Student: The target is the DUF4398 domain-containing protein from Pseudomonas. Its sequence is: MNIQRITSRARFSVGTLVIAAALSACAGAPIPDQQVSLSKDVVNRAVSAEAPQYAPLEMQAAQDKMFLIERALGEKNYPQARLLAEQIEVDANLAERKARTLK
The binder is a nanobody, with residues numbered straight along the chain. The starting sequence is: QVQLQESGGGLVQAGGSLRLSCAASGTTFSSRWTGWYRQAPGKEREFVATIGSGGFTFYADSVKGRFTISRDNAKNTVYLQMNSLKPEDTAVYYCAVPVGSPPGGNYWGQGTQVTVSS

Tutor: Every structure and every effect on binding discussed here comes from a structure prediction model and how it scores the interface; nothing was measured.

Student: Begin with P103T, in CDR3. What happens when that proline becomes threonine?

Tutor: The P103T mutant is predicted to bind more weakly than the parent sequence, which here is the starting sequence. In the parent, P103 packs against the target's P56. The model does not settle on a reliable pose for the mutant, so the new contacts of T103 are unknown. One plausible reason is that threonine's polar hydroxyl suits a proline neighbor less well than a nonpolar ring does. The parent sequence is kept.

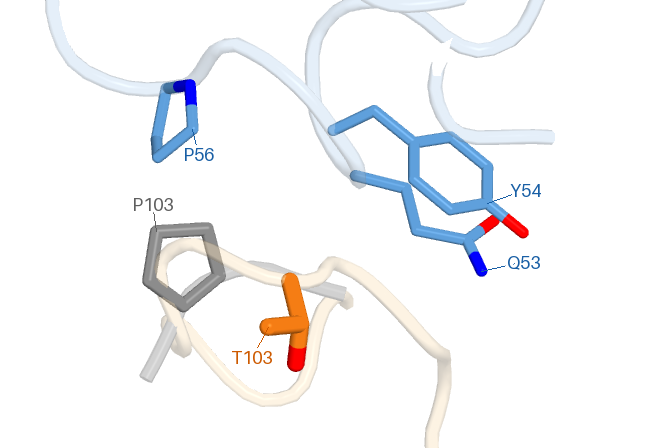
P103T in the binder, laid onto the parent's pose, with the old side chain in gray, the new one in orange and the target's Q53, Y54 and P56 in blue. Each close-up shows one of several predicted models, with close polar atoms joined by dashes; the text follows the consensus of the predictions, so the two can differ.

Student: What about methionine at the same place, together with a second CDR3 substitution: P103M/G105Y?

Tutor: This double mutant is also computed to be unfavorable. P103 starts out against the target's P56, while G105 only grazes the target's Q53. Neither M103 nor Y105 can be placed with confidence. Methionine is nonpolar, so polarity cannot be the problem here; extra bulk from the two larger side chains may be. The pair was not separated, so neither substitution can be blamed alone. The parent sequence is unchanged.

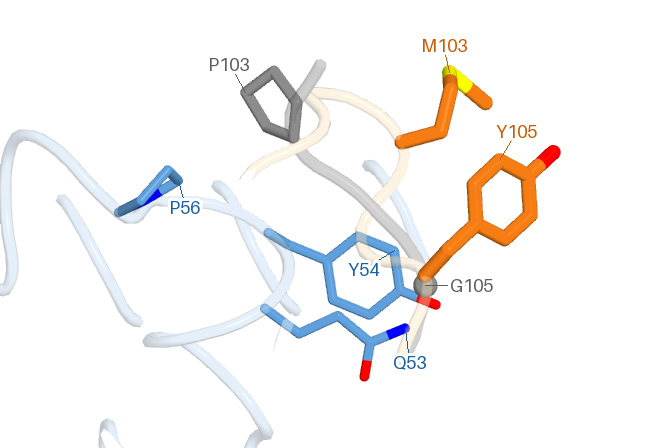
P103M/G105Y in the binder, laid onto the parent's pose, with the target's Q53, Y54 and P56.

Student: Move to CDR2, then. F58L swaps one hydrophobic side chain for another. How does it fare?

Tutor: Predicted affinity decreases by a large margin. F58 lies across the target's V43, N44, V47 and M66, a mostly greasy patch on its helices. Leucine is still hydrophobic, but it is smaller and has no aromatic ring, so it probably covers that patch less fully. The model gives no dependable pose for L58, so that remains an inference. F58 stays in the parent sequence.

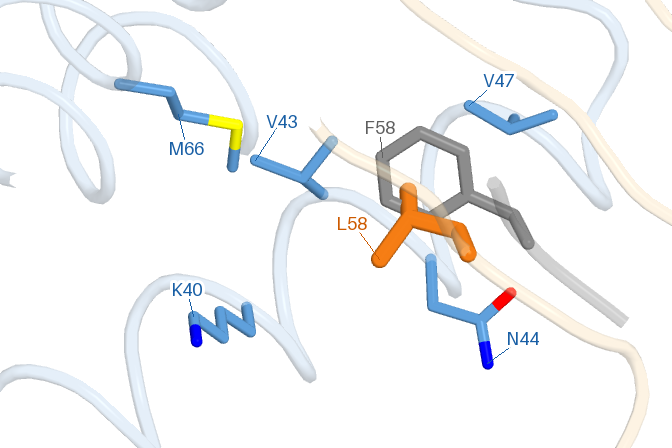
F58L in the binder, with the target's K40, V43, N44, V47 and M66.

Student: And a polar residue there, combined with a charge in CDR3: F58S/P98E?

Tutor: The mutant is far inferior by the score. F58 loses its place on the target's V43, N44, V47 and M66, and P98 had been packing on the target's P52 and Q53. Serine is small and polar, and glutamate brings a negative charge to a spot where a nonpolar ring sat, so both changes could plausibly hurt. With no trustworthy pose and no single mutants of this pair, their shares can't be divided. The parent sequence carries on.

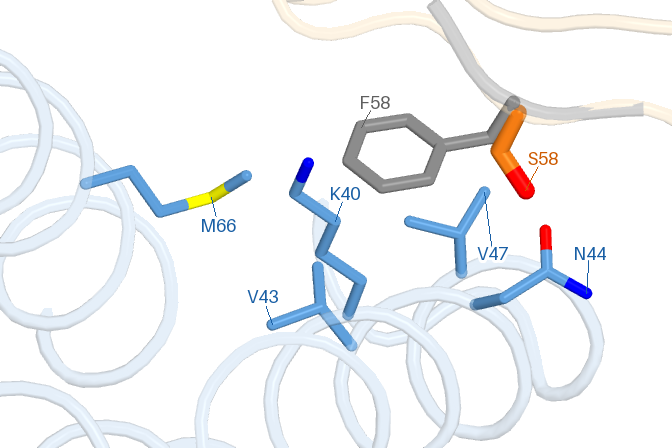
F58S from the F58S/P98E mutant, laid onto the parent's pose, with the target's K40, V43, N44, V47 and M66.

Student: Suppose F58L is paired with a lysine nearby in CDR2, as G54K/F58L. What then?

Tutor: It is predicted to bind more weakly than the parent sequence, though the drop is not as large as for F58L alone. In the parent, the backbone of G54 hydrogen-bonds to the target's Q63, and F58 covers the hydrophobic patch. The likeliest weakness is again the missing aromatic ring, since F58L is unfavorable by itself. What K54 contributes is unclear, because the pose is unreliable. Neither substitution is kept.

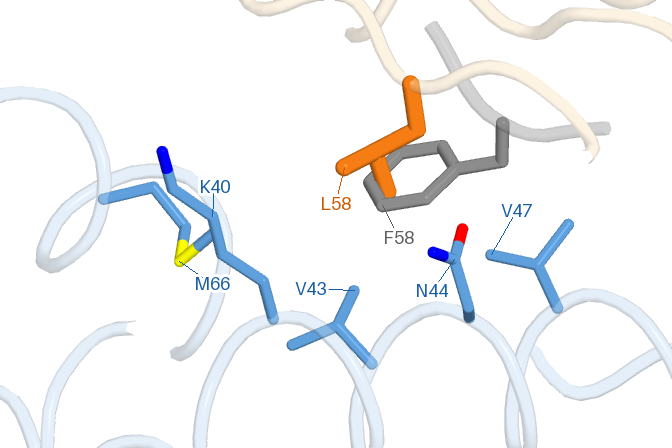
F58L from the G54K/F58L mutant, with the target's K40, V43, N44, V47 and M66.

Student: Back in CDR3, N106H trades an amide for an imidazole ring. Does the target accept it?

Tutor: No, this substitution is computed to be strongly unfavorable. The side chain of N106 both hydrogen-bonds to the target's Q53 and packs on it. Histidine can form hydrogen bonds too, but its ring is bulkier and differently shaped from asparagine's amide, which may disturb that pairing. H106 has no confident placement, so its actual contacts can't be read. N106 remains.

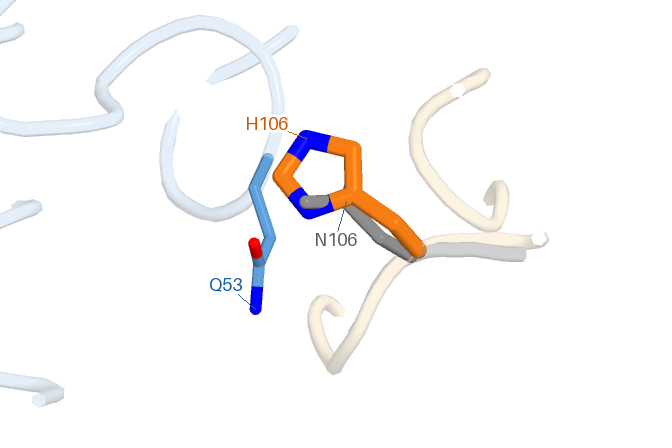
N106H in the binder, with the target's Q53.

Student: Now a CDR2 and a CDR3 substitution together: S53P/P103T. What does the model say?

Tutor: Predicted affinity decreases. S53 makes hydrogen bonds to the target's Q63 through both its backbone and its side chain, and proline has no side-chain hydroxyl to replace the second of these. P103T is already unfavorable alone, so the loss can't be pinned on P53. The predicted pose is too uncertain to show which contacts survive. The starting sequence is still the parent.

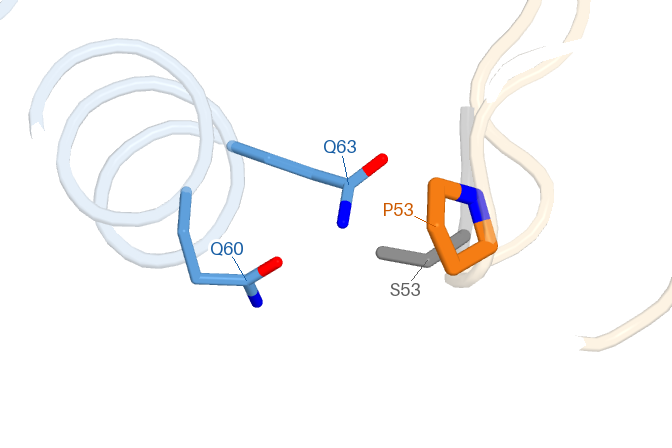
S53P from the S53P/P103T mutant, with the target's Q60 and Q63.

Student: Try S53H with G100Y, which puts a ring in each of CDR2 and CDR3. Better or worse?

Tutor: This mutant is predicted to bind more tightly, and it becomes the new parent sequence. H53 gives up both hydrogen bonds to the target's Q63, but packs on Q60, Q63 and D64 and gains a side-chain hydrogen bond to D64. G100 hardly met the target's P56; Y100 packs on P56 and L57 and hydrogen-bonds to Q60.

There are shifts elsewhere too. W33 gains a hydrogen bond to the backbone of the target's M59, and the backbone bond to Q63 passes from G54 to F56. P98 trades Q53 for P56. The added aromatic and polar contact plausibly helps, but the two substitutions were not tested apart.

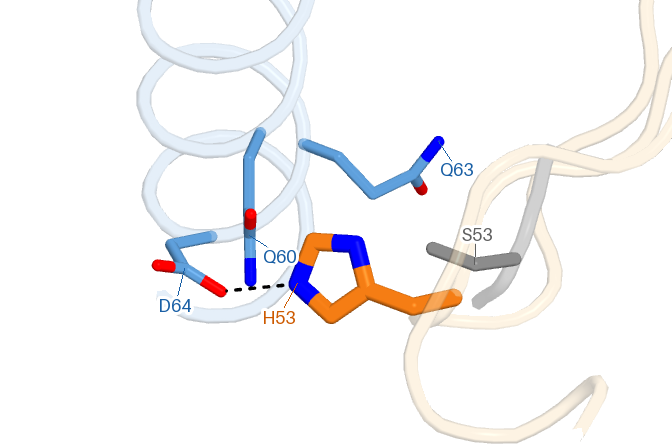
S53H from the S53H/G100Y mutant, with the target's Q60, Q63 and D64.

Student: On this new parent, what does G52R do in CDR2?

Tutor: It is predicted to diminish binding greatly. G52 has no side chain and only brushes the target's Q63. Arginine is long and positively charged, so a likely problem is fitting so much bulk into a close-packed spot. The model offers no firm pose to confirm this. G52 is retained.

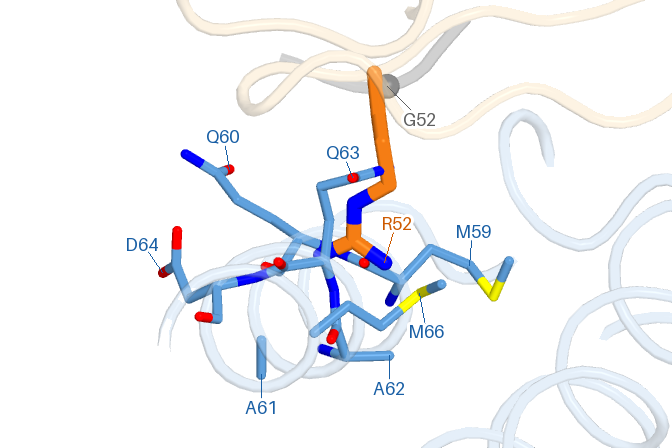
G52R in the binder, laid onto the parent's pose, with nearby target residues including M59, Q60, Q63, D64 and M66.

Student: F58T/G104E changes the CDR2 aromatic again and adds an acid in CDR3. How does it score?

Tutor: Far below the parent sequence; predicted affinity falls sharply. F58 still covers the target's V43, N44, V47 and M66, and G104 hydrogen-bonds to Q53 through its backbone. Threonine is small and partly polar, a poor substitute for a large ring on a greasy patch. E104 may add harm of its own, but nothing isolates it, and the mutant's pose is not dependable. Both positions revert.

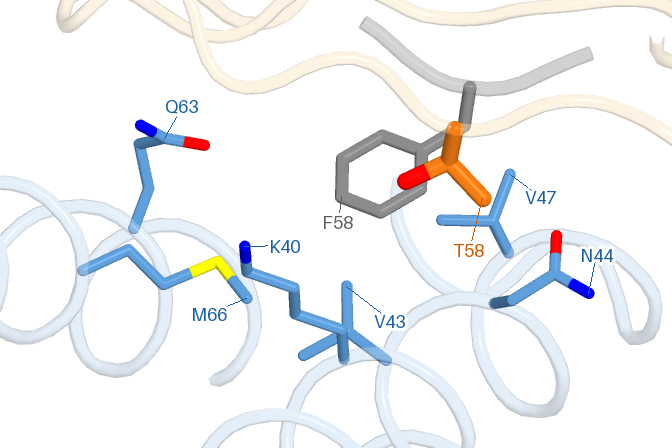
F58T from the F58T/G104E mutant, with the target's K40, V43, N44, V47, Q63 and M66.

Student: With H53 now in place, how about H53R/F58L?

Tutor: The mutant is much inferior by the score. H53 packs on the target's Q60, Q63 and D64 and hydrogen-bonds to D64. Arginine's positive charge could in principle suit the acidic D64, yet any such benefit does not rescue the mutant. F58L was strongly unfavorable in the starting sequence, so losing the ring is a likely contributor here. R53 itself goes unjudged, with no clear pose to examine. The parent sequence stands.

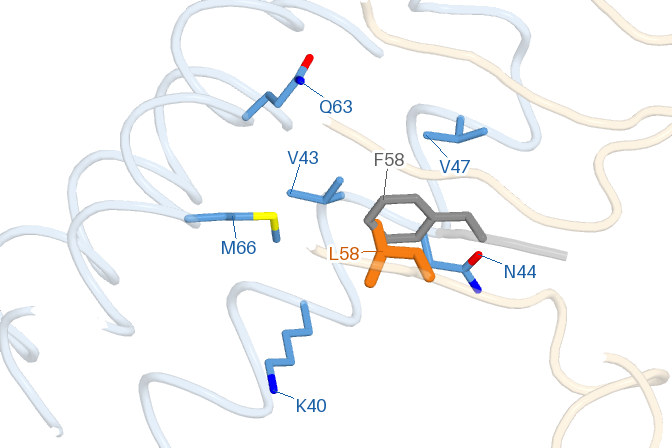
F58L from the H53R/F58L mutant, with the target's K40, V43, N44, V47, Q63 and M66.

Student: Two CDR2 glycines at once: G52L/G54T. Can they take side chains?

Tutor: Not this pair: it is computed to be highly unfavorable. In the current parent, both glycines sit lightly beside the target's Q63. Leucine and threonine each add bulk there, and crowding is a reasonable suspicion, especially as G52R also fared badly. Still, L52 and T54 were changed together and neither is confidently positioned, so the blame stays shared. Both glycines are kept.

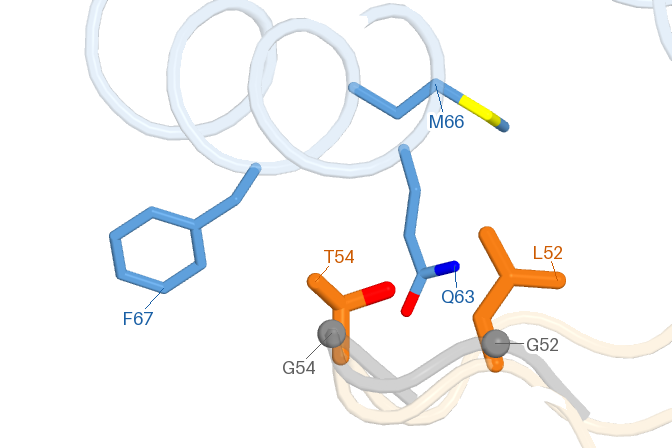
G52L/G54T in the binder, with the target's Q63, M66 and F67.

Student: P103 again, this time as P103N. What changes on the current parent?

Tutor: Predicted affinity is about the same, so the parent sequence is not replaced. N103 has no steady contact with the target, whereas P103 packed on P56. Other binder residues shift: W33 gains P56 but loses V47 and its hydrogen bond to the backbone of M59, F58 lets go of N44, and Y37 picks up E50 and Q53. Gains and losses may roughly cancel. This suggests that the contact made by P103 is not indispensable in this parent.

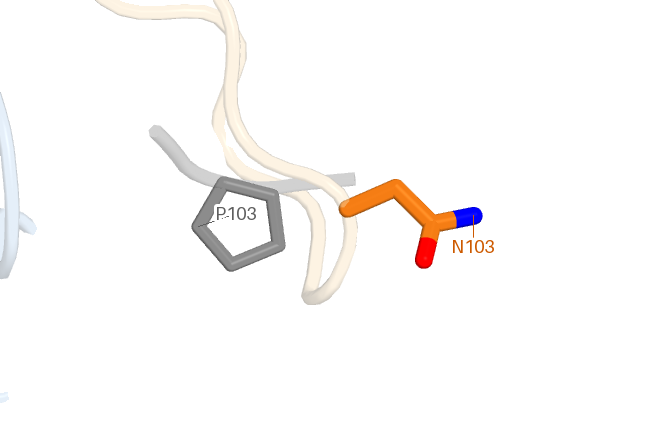
P103N in the binder, with the old binder laid onto the new pose and no target residue close enough to be drawn.

Student: F58I keeps the side chain hydrophobic but branches it. Is that any different from leucine?

Tutor: It fares no better: the mutant is predicted to bind far more weakly. F58 is the residue resting on the target's V43, N44, V47 and M66, and isoleucine, like leucine, is aliphatic and lacks a flat ring. Since both fail as single substitutions, hydrophobicity alone does not seem to be enough. No reliable pose shows where I58 goes. F58 stays.

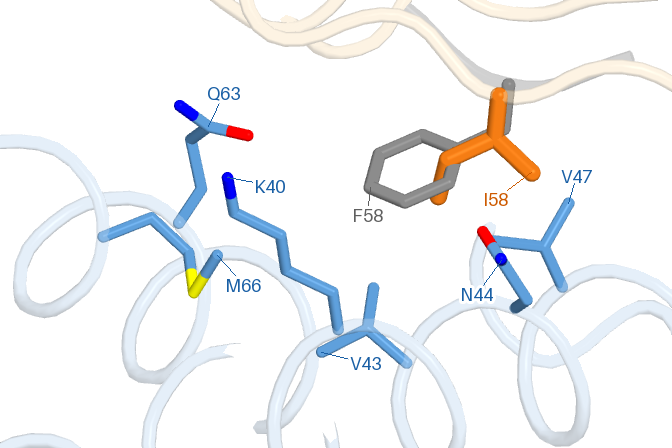
F58I in the binder, with the target's K40, V43, N44, V47, Q63 and M66.

Student: Then G54A/F58Y: a methyl group on the glycine, and a ring with a hydroxyl at 58?

Tutor: This one is predicted to boost binding by a large margin, and it becomes the parent sequence. Y58 keeps packing on the target's V43, N44 and V47, though not on M66. A54 now packs on Q63, with a backbone hydrogen bond to it as well.

Around them, the backbone of H53 also bonds to Q63, P98 regains Q53, and Y100 packs on Q60. W33 loses V47 and its bond to the M59 backbone, and T50 loses V47. Tyrosine keeps the aromatic ring that the failed substitutions at 58 lacked, which may be why it is accepted. The contacts do not show how much of the gain belongs to A54 or to Y58.

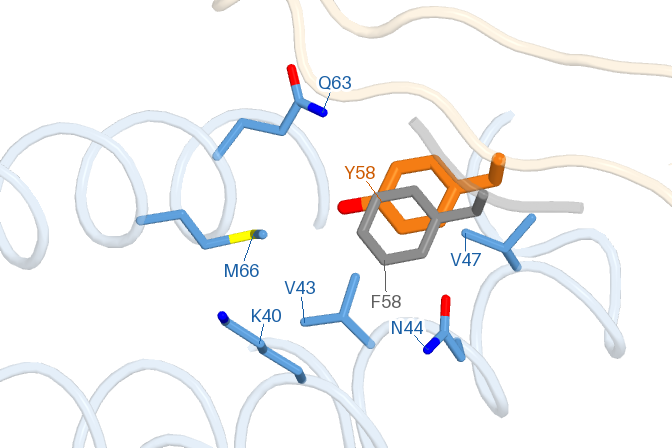
F58Y from the G54A/F58Y mutant, with the target's K40, V43, N44, V47, Q63 and M66.

Student: What if CDR1 and CDR2 each lose a basic side chain, as R32T/H53L?

Tutor: There is next to no change in predicted affinity, and the parent sequence is kept. R32 scarcely reached the target's Q60, and T32 has no steady contact at all. L53 still packs on Q60 and keeps the backbone hydrogen bond to Q63, but it cannot replace the histidine's side-chain bond to D64. P98 also loses P52 and Q53. The flat result hints that the D64 bond is not essential, although the paired substitution leaves room for doubt.

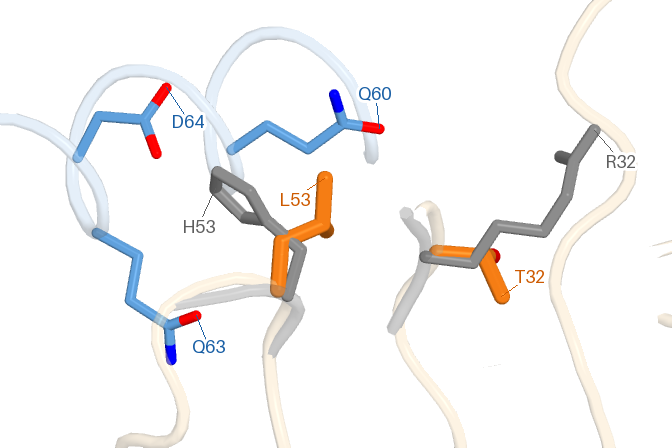
R32T/H53L in the binder, with the target's Q60, Q63 and D64.

Student: And a larger aromatic at 53 with leucine at 103: H53Y/P103L?

Tutor: Predicted affinity decreases heavily. Y53 still packs on the target's Q60 and hydrogen-bonds to D64, but the backbone bonds from residues 53, 54 and 56 to Q63 all disappear. F56 also comes away from F67. L103 gives up P56 for a slight touch on L102, and Y37 gains E50. Losing that set of bonds to Q63 probably matters, but which substitution causes it is not resolved. H53 and P103 remain.

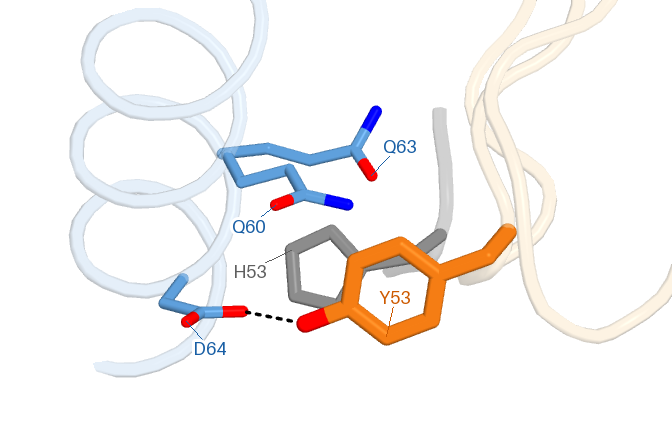
H53Y from the H53Y/P103L mutant, with the target's Q60, Q63 and D64.

Student: N106Q keeps the amide but lengthens the side chain. Does the extra length matter?

Tutor: It is computed to be favorable, and Q106 enters the parent sequence. Like N106, Q106 hydrogen-bonds to the target's Q53 and packs on it, so the amide's role is preserved. The differences lie elsewhere: W33 now packs on P56 and Q60, and P103 reaches Y54, while F47 lets go of V47. That wider contact may account for the gain, but the listed contacts don't show how the longer side chain would bring it about.

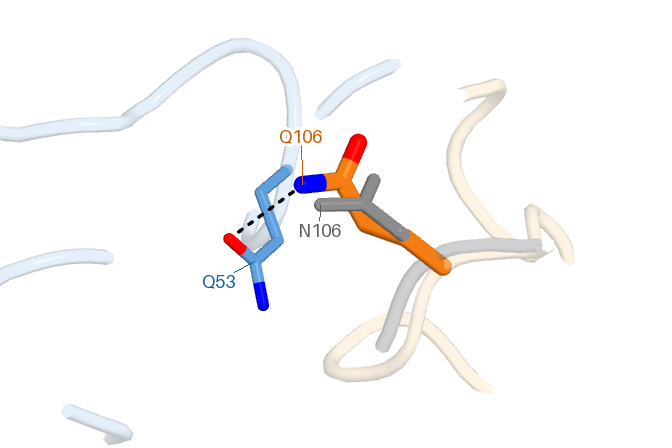
N106Q in the binder, with the target's Q53.

Student: So which sequence ends up best, and what does it carry?

Tutor: The last parent sequence, with S53H, G54A, F58Y, G100Y and N106Q, is predicted to bind far more tightly than the starting one, in a pose the model holds with confidence. The best sequence is: QVQLQESGGGLVQAGGSLRLSCAASGTTFSSRWTGWYRQAPGKEREFVATIGHAGFTYYADSVKGRFTISRDNAKNTVYLQMNSLKPEDTAVYYCAVPVYSPPGGQYWGQGTQVTVSS

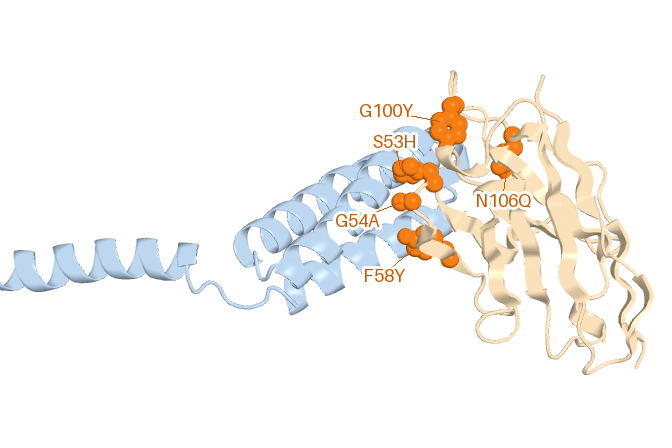
The whole final complex, with the target in pale blue, the binder in pale orange and the side chains that differ from the start as orange spheres.

Student: What does this target want from a binder, then?

Tutor: The predictions favor an aromatic residue at 58, facing the target's V43, N44 and V47. Phenylalanine works and tyrosine arrives with a large gain, though alongside G54A. Leucine and isoleucine fail alone, and every mutant with serine or threonine there does badly, so aliphatic and small polar side chains are best avoided.

At 106, the predictions favor an amide that bonds to the target's Q53: glutamine over asparagine, with histidine a poor choice. At 52, glycine is the safest option, since arginine is strongly unfavorable and leucine fails in a pair. At 54, alanine appears in a successful pair; lysine and threonine appear only in weaker ones, so small looks sensible but is not proven.

Position 53 is less clear. Histidine comes in with a gain beside Y100, and leucine with R32T changes little, while proline, arginine and tyrosine occur only in losing pairs. Y100 offers a ring to the target's P56 and L57 and a hydrogen bond to Q60, but its own share is untested.

Proline at 103 is a reasonable default: threonine is worse alone, methionine and leucine are worse in pairs, and asparagine is neutral in a later parent. W33 and F56 make broad contact in the final pose, W33 around P52, P56 and M59, and F56 around Q63, M66, F67 and E70. Neither was ever varied, so keeping these large aromatics is prudent rather than demonstrated. Acidic residues at 98 and 104 appear only in strongly weakened pairs that also lose F58, so they call for caution, not a firm rule.